# Side-chain replacements in a minibinder against a Kocuria lipoprotein

A tyrosine on one of the target's strands is the landmark of this site, with both helices of the starting binder resting against it. The target is an LppP/LprE family lipoprotein from Kocuria, and the binder is a 69-residue miniprotein. All structures and binding outcomes described here come from computational prediction, not measurement.

Target sequence: MSAHLADVPGVADPSSWTVEDSDGYDPCADLSWITLIGGGTGSSPRQQMLFHQGDYLGTTTSKPIGFHPATQRLTDSSIQVTYTYVEGDESNAEARGRAVSTYTWNPDTESIDHAGEWPPGIG

Starting binder: QRAYFPGNKSLPGEGQYKWVLAFRANILSQLEAEKDAGGKFSDEDIERLRKSFARFWAEYEADPEYRAQ

Each trial alters the template, meaning the best design so far, and is compared with it.

Trial 1. Problem: What does D45L+L49W, in the binder's second helix, do? Solution: Predicted affinity falls. In the template, Asp45 lies against target Tyr25, and Leu49 against target Met49, Phe51 and Tyr56. The variant cannot be placed reliably, so contacts offer no explanation.

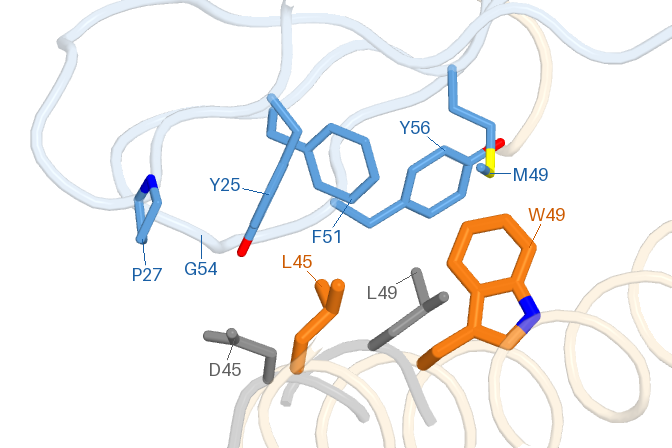
D45L+L49W with target Tyr25, Pro27, Met49, Phe51, Gly54 and Tyr56, showing old side chains in gray, new ones in orange and target residues in blue. Throughout, dashed lines are the polar contacts of just the one model drawn; the description keeps to bonds found in a majority of the models.

Trial 2. Problem: How does Q1R+R48K, at the N-terminus and in the second helix, fare? Solution: Predicted affinity is about the same, and the template stays. Arg1 loses Gln1's hydrogen bond to the backbone of target Gly116. Lys48 keeps the contact with target Gly54 and bonds to the backbone of target Gln53, while the binder shifts and its Lys18 forms a salt bridge with target Asp7. Gains and losses may cancel.

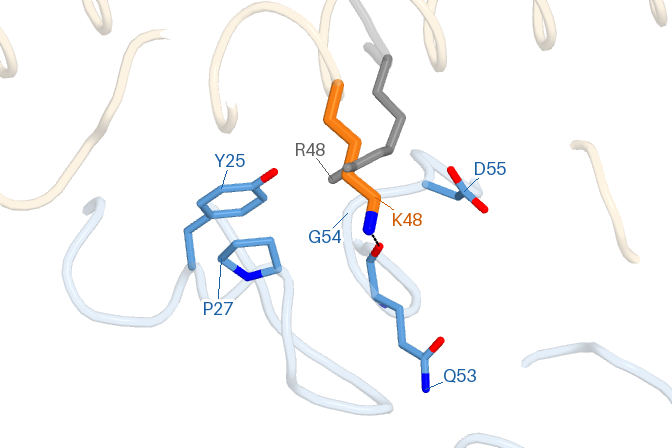
R48K with target Tyr25, Pro27, Gln53, Gly54 and Asp55.

Trial 3. Problem: What follows from V20F, in the first helix? Solution: Predicted affinity rises sharply, and this becomes the template. Val20 rested against target Tyr56, which Phe20 only grazes, so local packing does not explain the gain. The binder repositions, however: its Ala3 meets target Leu57 and Gly58, and its Tyr4 makes a backbone-to-backbone hydrogen bond with target Thr59. The benefit may come from seating this N-terminal loop.

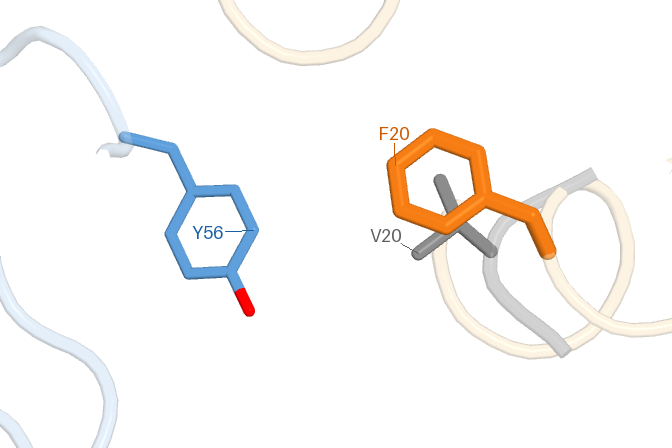
V20F with target Tyr56, the old binder overlaid on the new pose.

Trial 4. Problem: How does A22G, in the first helix, compare? Solution: It is expected to hurt badly. Ala22 sits against target Pro14, which glycine hardly reaches. The binder moves, and its N-terminal loop loses target Gly58, Thr60 and Thr61. Both the missing methyl group and glycine's poor helix propensity may contribute.

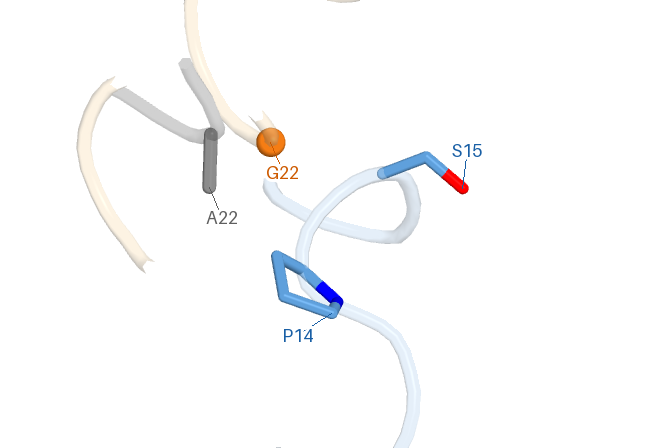
A22G with target Pro14 and Ser15, the old binder overlaid on the new pose.

Trial 5. Problem: What is the effect of W19F, in the same helix? Solution: Predicted affinity is far lower. Trp19 covers target Val11 and Pro14 and hydrogen-bonds to the Val11 backbone. Phe19 meets target Trp17 instead, and binder Tyr4 loses its backbone pairing as the pose changes. The smaller ring has no NH to donate, which may explain the loss.

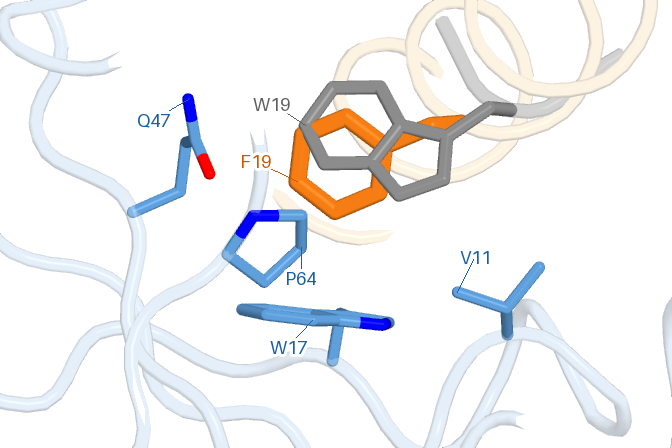
W19F with target Val11, Trp17, Gln47 and Pro64, the old binder overlaid on the new pose.

Trial 6. Problem: What does Y4Q+W19Y, in the N-terminal loop and first helix, do? Solution: Predicted affinity decreases greatly. Tyr4 lies along target Thr60, Thr61, Ser62 and Gly123, with hydrogen bonds to target Thr59 and Gly123, whereas Gln4 finds no lasting partner. Tyr19 trades target Val11 and Pro14 for Pro64 in a rearranged complex. Either replacement could be responsible.

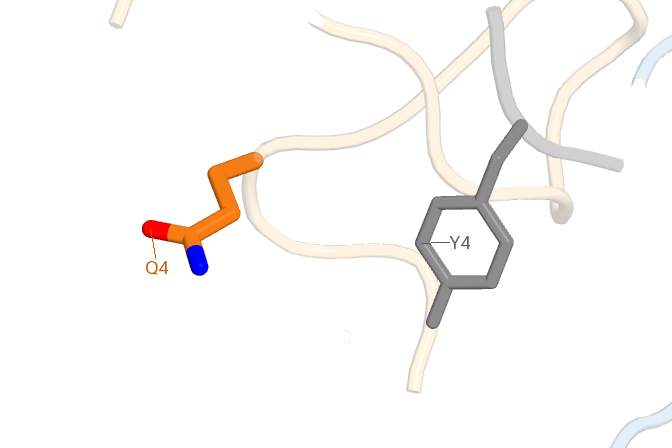
Y4Q, the old binder overlaid on the new pose, with no target residue near enough to draw.

Trial 7. Problem: How does Y4I+F53K, in that loop and the second helix, fare? Solution: The pair is predicted to weaken binding severely. Ile4 gives up the tyrosine's network and merely brushes the target. Phe53 rested on target Met49 and Tyr56, but Lys53 holds no stable contact. A charge probably suits that hydrophobic patch poorly, though the two effects are not separated.

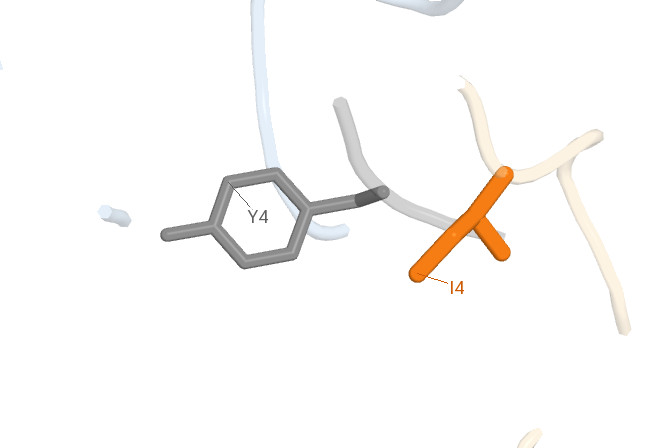
Y4I, the old binder overlaid on the new pose, with no target residue near enough to draw.

Trial 8. Problem: What happens with Y4T alone? Solution: Predicted affinity falls steeply. Thr4 keeps none of Tyr4's steady contacts with target Thr59 through Ser62 or Gly123, and the binder shifts. A hydroxyl on a short side chain seems no substitute for tyrosine's reach and broad ring.

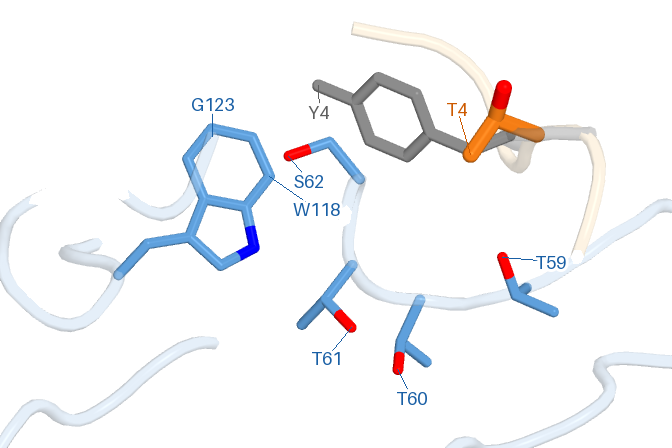
Y4T with target Thr59, Thr60, Thr61, Ser62, Trp118 and Gly123.

Trial 9. Problem: How does F53V, in the second helix, compare? Solution: Predicted affinity is much lower. Of Phe53's partners, valine loses target Met49 and scarcely reaches target Tyr56. The binder resettles, shedding N-terminal loop contacts. Valine is hydrophobic but probably too short to span the patch.

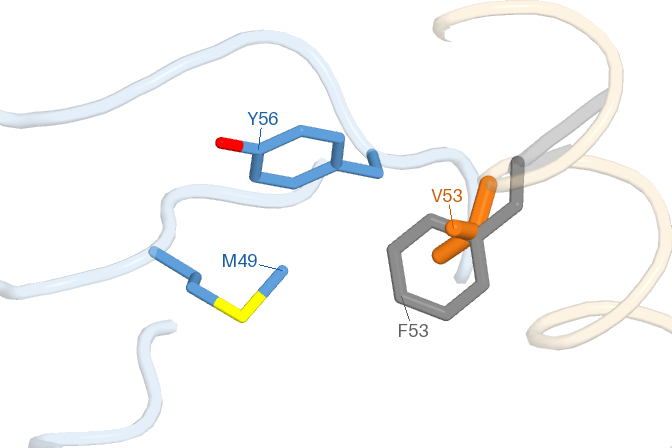
F53V with target Met49 and Tyr56.

Trial 10. Problem: What does A3F, in the N-terminal loop, do? Solution: It is expected to hurt. Ala3 touches target Leu57 and Gly58, while Phe3 touches target Leu50, Gly58, Tyr103 and Ile112. Meanwhile binder Phe23 loses target Pro14, and binder Ile27 loses target Met49. Accommodating the ring may cost the first helix more than the loop gains.

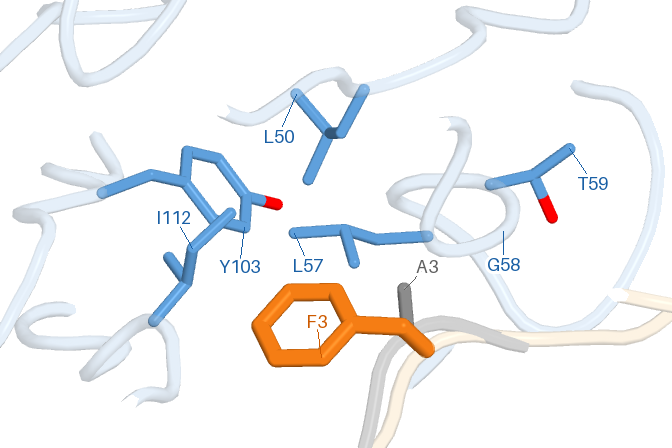
A3F with target Leu50, Leu57, Gly58, Thr59, Tyr103 and Ile112.

Trial 11. Problem: What follows from Y4H+Q30V, in the loop and first helix? Solution: Predicted affinity decreases sharply. Unlike tyrosine, His4 has no steady hold on the target, and the pose changes. Val30 lies against target Trp17 and Thr18 but cannot make Gln30's hydrogen bonds to the backbone of target Trp17 and Val19. Both losses plausibly matter.

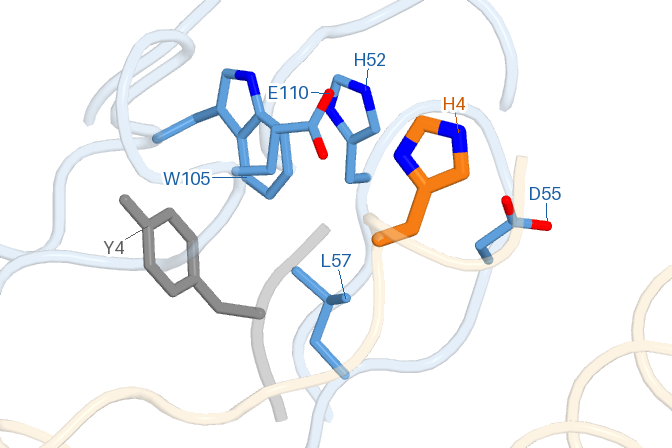
Y4H with target His52, Asp55, Leu57, Trp105 and Glu110, the old binder overlaid on the new pose.

Trial 12. Problem: What is the effect of F53Y, in the second helix? Solution: Predicted affinity is lower. Tyr53 retains target Tyr56 but loses target Met49, and binder Trp19 switches its hydrogen bond from target Val11 to Ala12. The added hydroxyl may fit this nonpolar spot poorly.

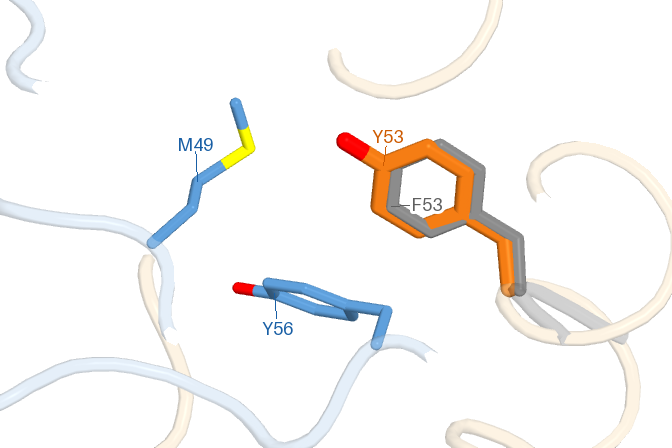
F53Y with target Met49 and Tyr56.

Trial 13. Problem: How does F23A+R48P, one replacement in each helix, fare? Solution: It is predicted to weaken binding greatly. Phe23 spans target Pro14, Trp17, Leu36 and Met49, whereas alanine just skims Leu36. Pro48 keeps target Gly54 but forfeits arginine's hydrogen bond to target Gln53 and salt bridge with target Asp55. The binder shifts, perhaps through lost packing, lost polar contacts or proline's strain on the helix.

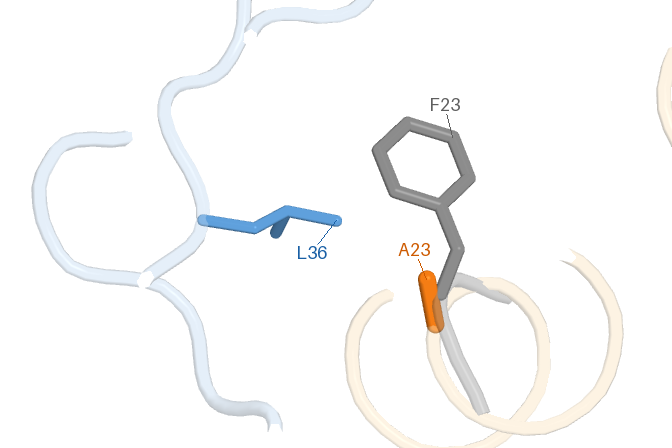
F23A with target Leu36, the old binder overlaid on the new pose.

Trial 14. Problem: What happens with F53S, in the second helix? Solution: Predicted affinity falls a long way. Serine loses target Met49 and makes only glancing contact with target Tyr56, while the binder moves and its loop loses contacts with target Leu57 through Thr59. As with valine, insufficient reach is a likely cause.

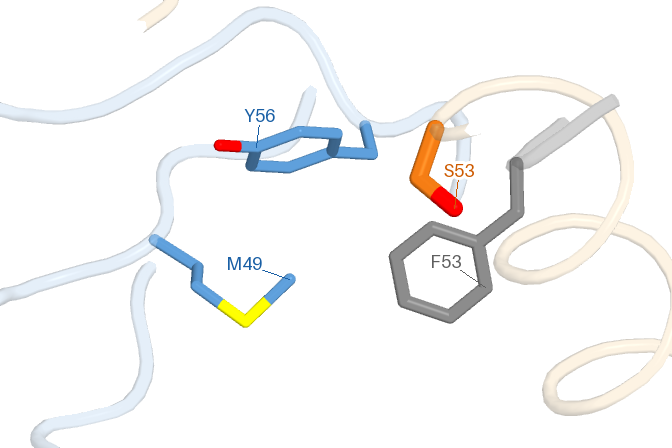
F53S with target Met49 and Tyr56.

Trial 15. Problem: How does D45S, earlier in that helix, compare? Solution: Predicted affinity is essentially unchanged, so the template stays. Asp45 only grazes target Tyr25 and Pro27, and Ser45 has no persistent contact. Binder Arg48 also slips off target Gly54, but apparently little is at stake at this edge.

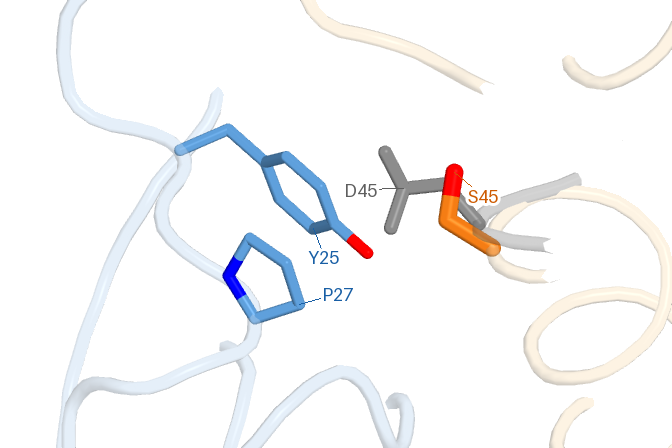
D45S with target Tyr25 and Pro27.

Trial 16. Problem: What does F41L+S52N, in the loop between the helices and in the second helix, do? Solution: Predicted affinity decreases. Leu41 keeps target Tyr25 and Ile34 but loses target Ser22. Asn52 preserves serine's contact with target Asp55 and hydrogen bond to the backbone of target Tyr56, adding packing against that tyrosine. The binder shifts and loses N-terminal loop contacts, which may explain the result without singling out either replacement.

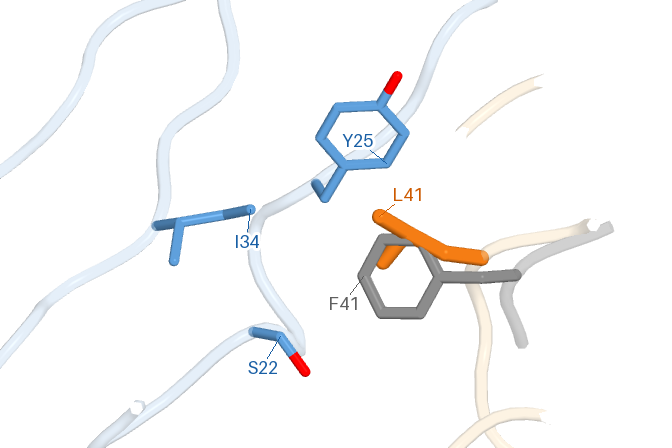
F41L with target Ser22, Tyr25 and Ile34.

Trial 17. Problem: What follows from L49I+F53M, both in the second helix? Solution: Predicted affinity rises, and this becomes the template. Ile49 keeps leucine's contact with target Phe51 and adds target Tyr25. Met53, like phenylalanine, reaches target Met49 and Tyr56. Binder Ser52 gains packing against target Tyr56, though binder Phe23 loses target Pro14 and Met49. The new nonpolar pair may fit more snugly, but neither member can be credited alone.

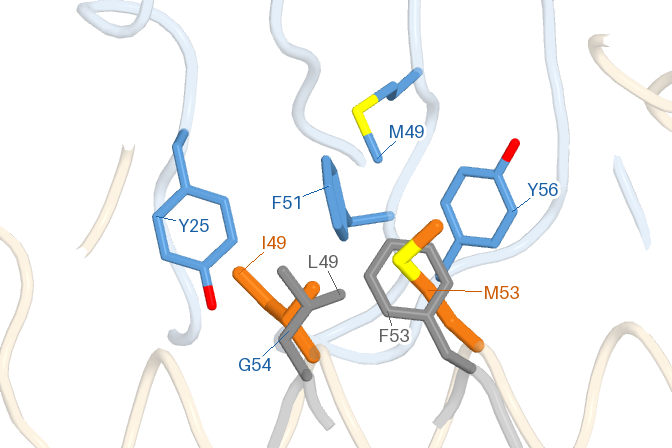
L49I+F53M with target Tyr25, Met49, Phe51, Gly54 and Tyr56.

The best design overall carries V20F+L49I+F53M. Its predicted affinity is far higher than the starting binder's, and its interface is modelled with confidence.

Final binder: QRAYFPGNKSLPGEGQYKWFLAFRANILSQLEAEKDAGGKFSDEDIERIRKSMARFWAEYEADPEYRAQ

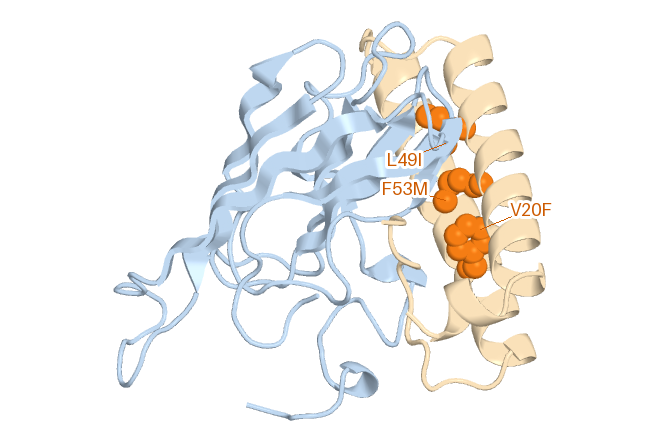
The whole final complex, with the target pale blue, the binder pale orange and side chains that differ from the start as orange spheres.

Against this target, the predictions favor hydrophobic side chains around target Met49, Phe51 and Tyr56: phenylalanine at binder position 20, and isoleucine at 49 together with methionine at 53. Position 53 appears to need length without polarity. They also favor a seated N-terminal loop, with a small Ala3 and with Tyr4 lying along target Thr59 through Ser62.

In the binder's first helix, the predictions prefer Trp19 for its large, hydrogen-bonding ring and Ala22 against target Pro14. Aromatic Phe23 and Phe41, hydrogen-bonding Gln30 and positively charged Arg48 also look worth keeping on the binder, although they were changed only in pairs, while position 45 tolerates serine. The choices to avoid are bulk at binder position 3, loss of tyrosine at 4, smaller rings at 19, glycine at 22, and short or polar side chains at 53.